Client: How does an antibody grip a site that mixes acidic helical residues with hydrophobic side chains and exposed backbone? My target is the HicB-like antitoxin of toxin-antitoxin system domain-containing protein.

Target sequence: MRYAVVIEKAEGNYSAYVPDLPGCVATGETVAAVEAEIREAIRFHIDGLKDDGLPAPAPTSLAVSIET

Starting Fv: VH: EVQLLESGGGLVQPGGSLRLSCAASGFTLINYYTSWVRQAPGKGLEWVSSIYGPRDYTYYADSVKGRFTISRDNSKNTLYLQMNSLRAEDTAVYYCARGKSYRTRDRNALVVWGQGTTVTVSS VL: QAVLTQPASLSASPGASASLTCTLRSGIRVSRRSIYWYQQKPGSPPQYLLRYGSDSDKQQGSGVPSRFSGSKDASANAGILLISGLQSEDEADYYCMIVLTYGAVFGGGTKLTVL

Consultant: It has to suit each kind of surface. Initially, VH Y52 and VH Y57 lie against target G23 and V25, while VL R32 and VL R33 pair with target D51 and D52. Numbering is sequential along each chain, and residues without VH or VL belong to the target. Every structure and binding effect here is a computational prediction, not a measurement.

Client: Can I order VH Y33K + VH T104A without worrying about losing binding?

Consultant: Yes, predicted binding improves. VH T104 only grazes F44, whereas alanine settles against A41 and F44, perhaps suiting that nonpolar patch better. VH position 33 has no steady contact either way, and VH Y59 loses its hydrogen bond to the P22 backbone. Neither substitution can take sole credit. Both enter the parent sequence, the best design so far, on which each new variant is built.

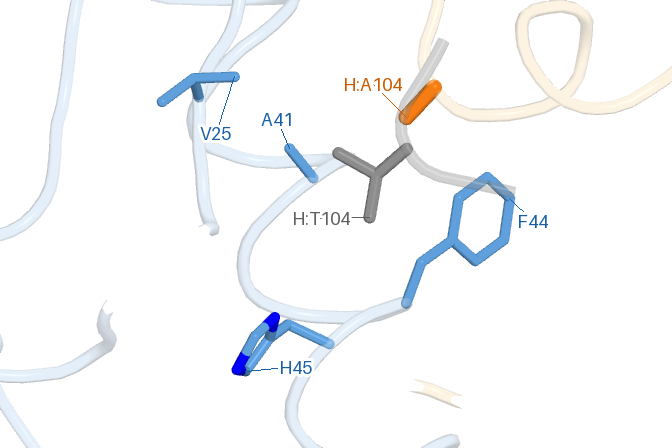
VH T104A near target A41 and F44, with the old side chain gray, the new one orange and target residues blue. Here and below, any dashes link polar atoms that lie close in one sampled model; some don't hold up in repeat predictions, and the text doesn't count them.

Client: Does VH N31L + VH R103S undermine what the parent sequence does well?

Consultant: No, it keeps pace in the prediction. Leucine trades a hydrogen bond to N13 for packing against N13 and T27, plus a backbone hydrogen bond to T27. Serine gives up the salt bridge to E37. These changes may cancel, or each may matter little. Neither is kept.

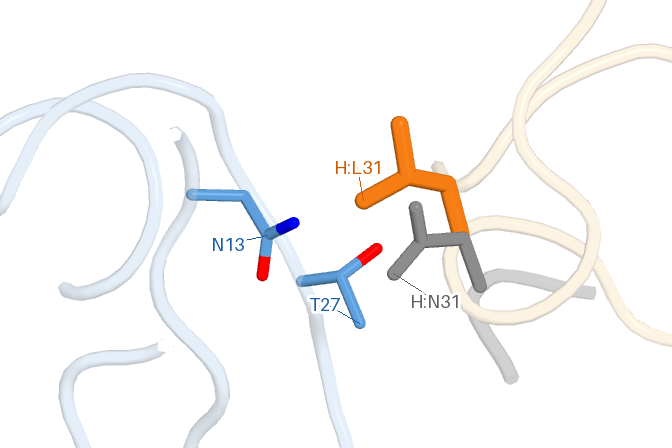
VH N31L beside target N13 and T27.

Client: Is the VH Y102L variant worse at binding than the parent sequence?

Consultant: No, it is predicted to be better, and it is kept. Tyrosine rests on T27 and E37, while leucine only brushes T27. The smaller residue may let its neighbours settle: VH Y52 gains packing and a hydrogen bond at G23, and VH R103 pairs with E40, although VH R55 loses its hydrogen bond to Y17.

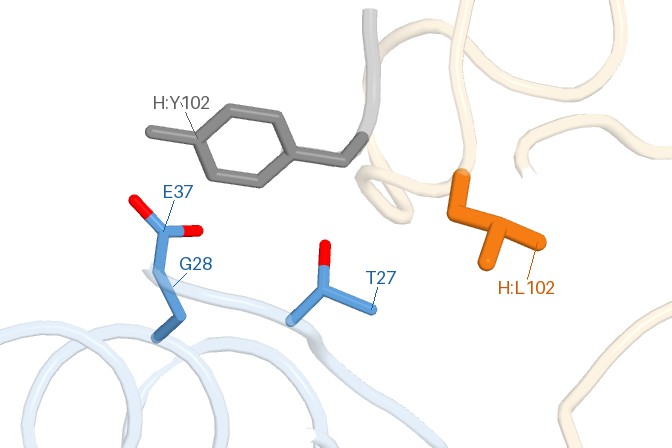
VH Y102L with target T27, G28 and E37.

Client: How does VH Y59F + VH R103K bind compared with the parent sequence?

Consultant: About equally in the model, so the parent stands. Either ring at VH position 59 hardly reaches the target. Lysine loses arginine's salt bridges to E37 and E40, while VH R55 regains its bond to Y17. Those bridges seem to contribute little.

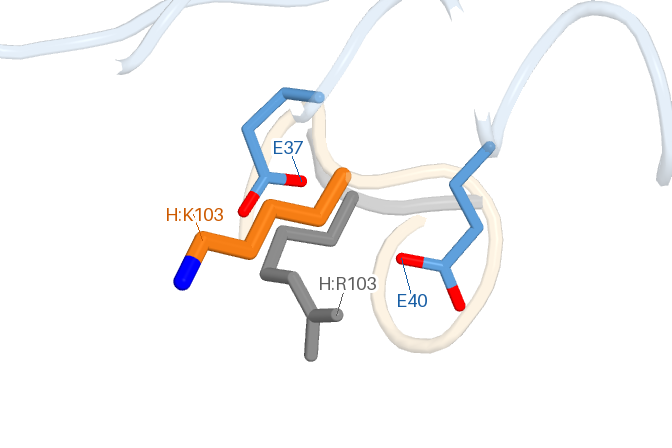
VH R103K near target E37 and E40.

Client: Say we engineer in VH Y57S + VL T101S. Gain, loss, or no real change?

Consultant: A large predicted loss, so neither is kept. VH S57 hydrogen-bonds to the G23 backbone but lacks the ring that covers P22, G23 and V25. VL S101 retains threonine's bonds to D52, but not its packing on L49 or its bond to the G48 backbone. Stripping nonpolar contact from two patches probably hurts, though their shares are unknown.

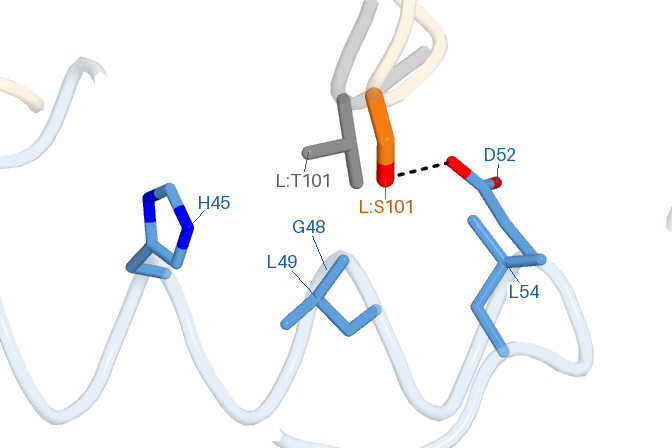
VL T101S among target G48, L49 and D52.

Client: If we introduce VH N31D + VL R32Y, should we expect improvement?

Consultant: No, expect a steep decline, and the parent stays. Tyrosine still touches D51 but cannot replace arginine's salt bridge, and VL R33 stops packing there. VH position 31 skims N13 either way. Both substitutions make the binder less positive, which plausibly suits this acidic site poorly.

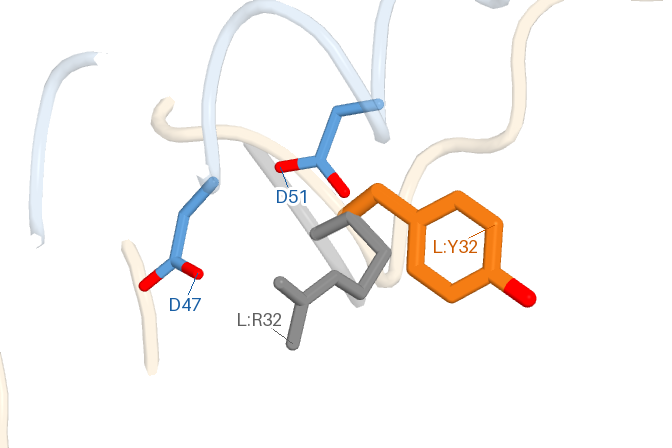
VL R32Y beside target D47 and D51.

Client: Can I order VH Y52I without risking binding?

Consultant: Yes, binding is expected to improve, and isoleucine joins the parent sequence. It keeps tyrosine's contact with V25 while giving up G23. VH N31 gains a hydrogen bond to N13, VH R103 packs against E37 and VH A104 against A41, though the VH R103 bridge to E40 and the VH R107 bond to G23 disappear. A compact aliphatic side chain may seat better against valine.

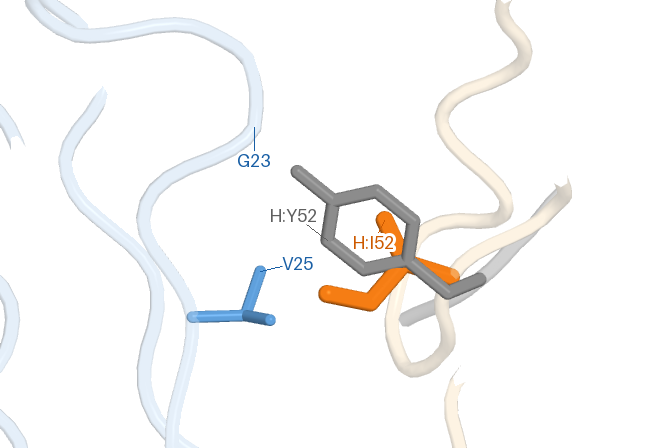
VH Y52I beside target G23 and V25.

Client: Does VH R103S alone undermine the parent sequence?

Consultant: No, predicted binding keeps pace. Serine loses the packing and salt bridge at E37, perhaps cheaply because water can satisfy the glutamate instead. With no gain, arginine stays.

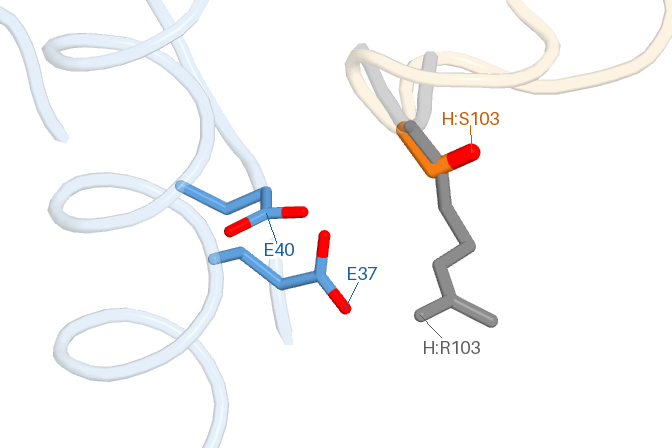
VH R103S near target E37 and E40.

Client: Is VH R105T + VL R33S worse than the parent sequence?

Consultant: Yes, it is predicted to be far worse, and it is set aside. In the parent, VH R105 pairs with E40 and leans on F44, while VL R33 pairs with D52 and bonds to the D51 backbone. The variant cannot be placed reliably on the target, so its contacts are unknown, and losing those interactions is only a plausible cause.

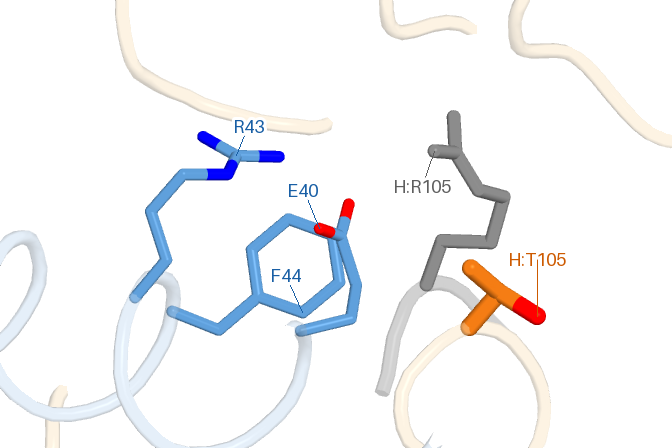
VH R105T with target E40, R43 and F44.

Client: Describe how VH Y57F + VL V99A binds compared with the parent sequence.

Consultant: More tightly, by prediction, and both carry forward. Phenylalanine keeps a ring on P22 and G23 but leaves V25. VL position 99 has no steady contact before or after. Nearby, VL Y102 leaves L49 and L54 and gains hydrogen bonds to H45 and the P22 backbone. That rearrangement may explain the gain, but either substitution could cause it.

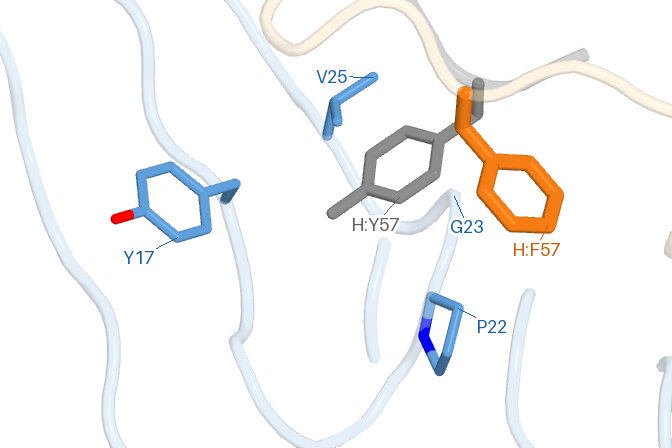
VH Y57F near target P22, G23 and V25.

Client: Suppose we add VH N31D + VH R105S. Gain, loss, or no real change?

Consultant: No real change is predicted, and neither is adopted. Aspartate loses the hydrogen bond to N13. Serine gives up E40 and F44, but also removes a positive charge near R43, which may compensate. This tolerance points toward VL R32Y and VL R33S in the earlier losses, although the parent differs and serine is not threonine.

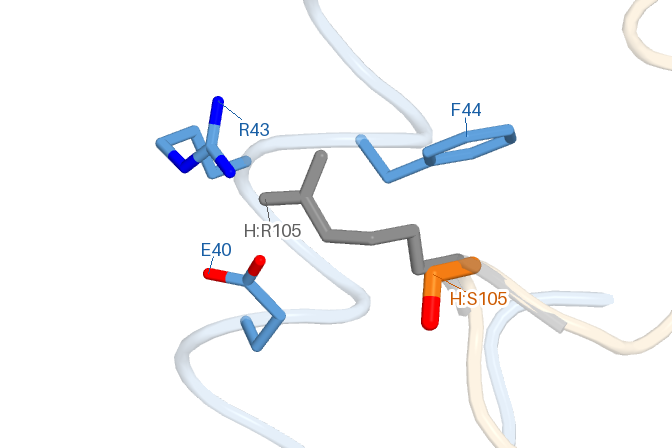
VH R105S with target E40, R43 and F44.

Client: Should we expect VH R55S + VL R33G to improve the binder?

Consultant: No, expect a decline, so both arginines stay. Serine loses the salt bridge to E8 and the packing on Y17, while glycine loses hold of D51 and D52. VL R32 switches its bridge from D51 to D52, suggesting that one arginine cannot serve both aspartates here. Either substitution could carry the cost.

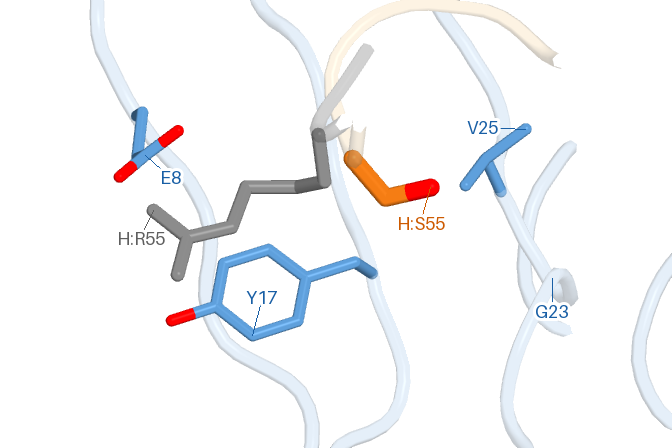
VH R55S near target E8, Y17 and V25.

Client: Can I order VH R107Y without worrying about binding?

Consultant: No, predicted binding drops, and the parent stands. Arginine donates a hydrogen bond to the V25 backbone, whereas tyrosine merely brushes G23 and V25. VH R103 and VH R105 also lose their bridges to E40. The rigid ring may both miss the backbone and disturb the loop.

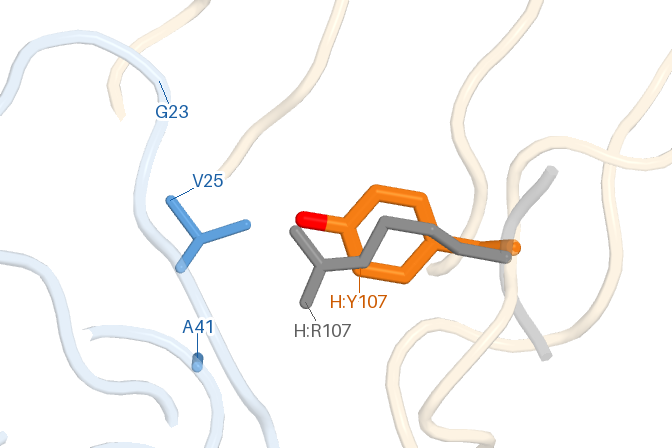
VH R107Y with target G23, V25 and A41.

Client: Does VH G53F + VL Y102V undermine the parent sequence?

Consultant: Yes, severely in the prediction, so neither is kept. Valine makes no steady contact, losing tyrosine's packing and hydrogen bonds at P22 and H45. Phenylalanine reaches S15, where glycine only skims V25. The missing tyrosine is a likely cause, but replacing a flexible glycine could also strain its loop.

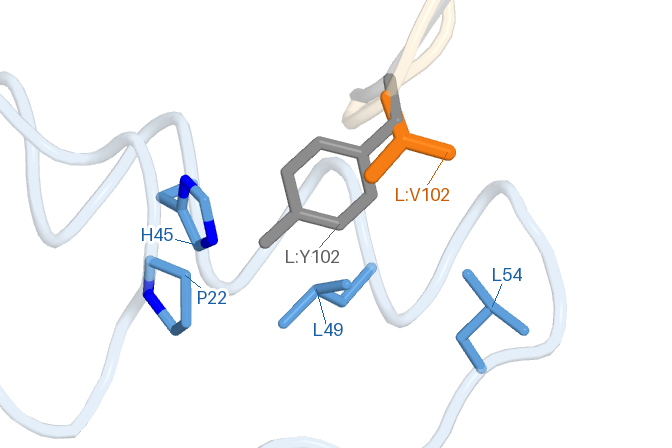
VL Y102V among target P22, H45, L49 and L54.

Client: Is the VH A104V variant worse at binding?

Consultant: No, it is computed to be equivalent. Valine keeps A41 and F44 and adds E40, but VH L102 loses its packing on V25 and VH R103 its bridge to E40. The extra contact may come at its neighbours' expense. Alanine stays.

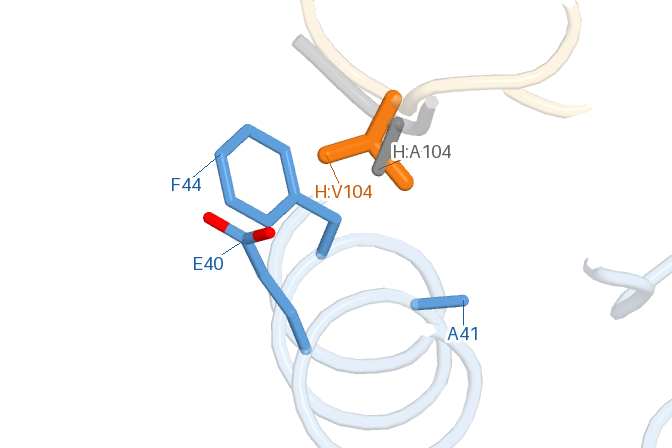
VH A104V beside target E40, A41 and F44.

Client: How does VH R107V + VL R33N compare with the parent sequence?

Consultant: It binds far more weakly in the model and is dropped. Neither new residue holds a steady contact, so the backbone bonds to V25 and D51 and the salt bridge to D52 all go. Both positions appear to need arginine's reach and hydrogen-bond donors.

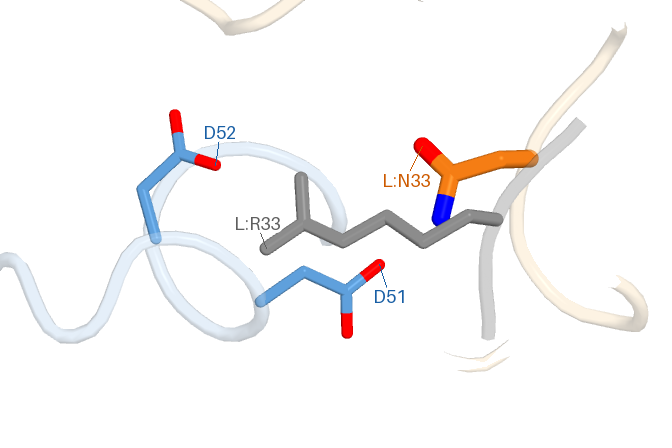
VL R33N near target D51 and D52.

Client: Say we make VH R103K alone. Gain, loss, or no real change?

Consultant: No real change in predicted binding, so the parent stays. Lysine keeps the E37 salt bridge but loses the packing there and the bridge to E40. As with serine, the details of this side chain seem unimportant.

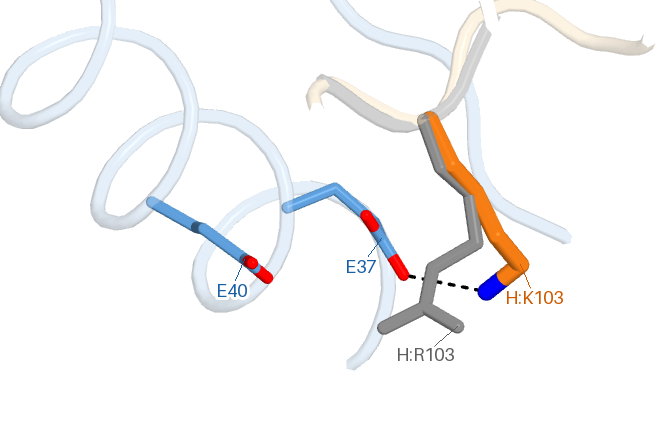
VH R103K beside target E37 and E40.

Client: If we introduce VH A104F, should the binder improve?

Consultant: No, expect no meaningful change. The ring extends alanine's contacts with A41 and F44 to E37 and E40, but VH R103 and VH R105 lose their bridges to E40. There seems to be room for bulk without any net reward, and alanine remains.

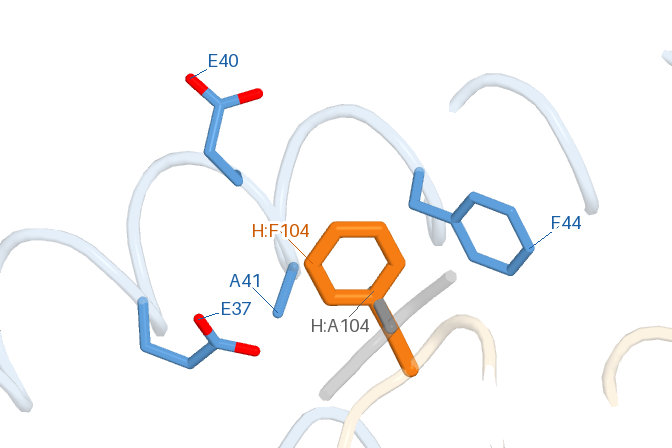
VH A104F among target E37, E40, A41 and F44.

Client: Which design comes out best overall?

Consultant: The one carrying VH Y33K + VH Y52I + VH Y57F + VH Y102L + VH T104A + VL V99A. It is predicted to bind far better than the start, with a confidently modelled interface.

Final Fv: VH: EVQLLESGGGLVQPGGSLRLSCAASGFTLINYKTSWVRQAPGKGLEWVSSIIGPRDFTYYADSVKGRFTISRDNSKNTLYLQMNSLRAEDTAVYYCARGKSLRARDRNALVVWGQGTTVTVSS VL: QAVLTQPASLSASPGASASLTCTLRSGIRVSRRSIYWYQQKPGSPPQYLLRYGSDSDKQQGSGVPSRFSGSKDASANAGILLISGLQSEDEADYYCMIALTYGAVFGGGTKLTVL

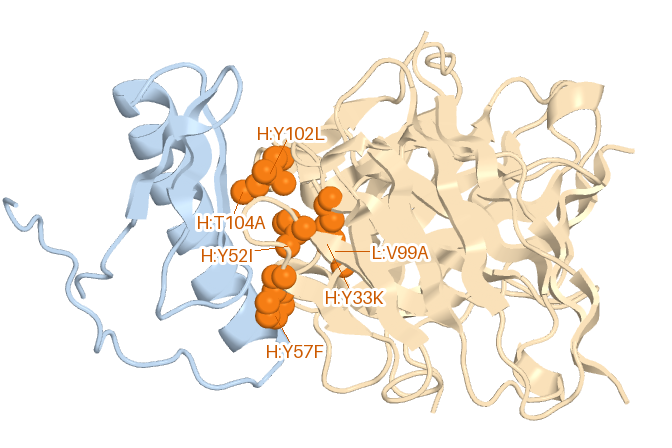
The whole final complex, with the target pale blue, the binder pale orange and side chains that differ from the start as orange spheres.

Client: So what does this target want from a binder?

Consultant: The predictions favor arginines at VL positions 32 and 33 facing D51 and D52, with VL T101 against L49 and VL Y102 linking P22 to H45, although that evidence comes from paired substitutions. Around P22, G23 and V25, they favor aliphatic side chains at VH positions 52 and 102, probably an aromatic ring at VH position 57, and VH R107 reaching the target backbone.

Alanine suffices at VH position 104, and larger hydrophobic residues add no predicted benefit. Salt bridges appear unequal in value, since those to E37 and E40 can go at little cost. The changes to avoid are those that remove positive charge opposite D51 and D52, break the backbone bond to V25, or shrink the rings that cover P22.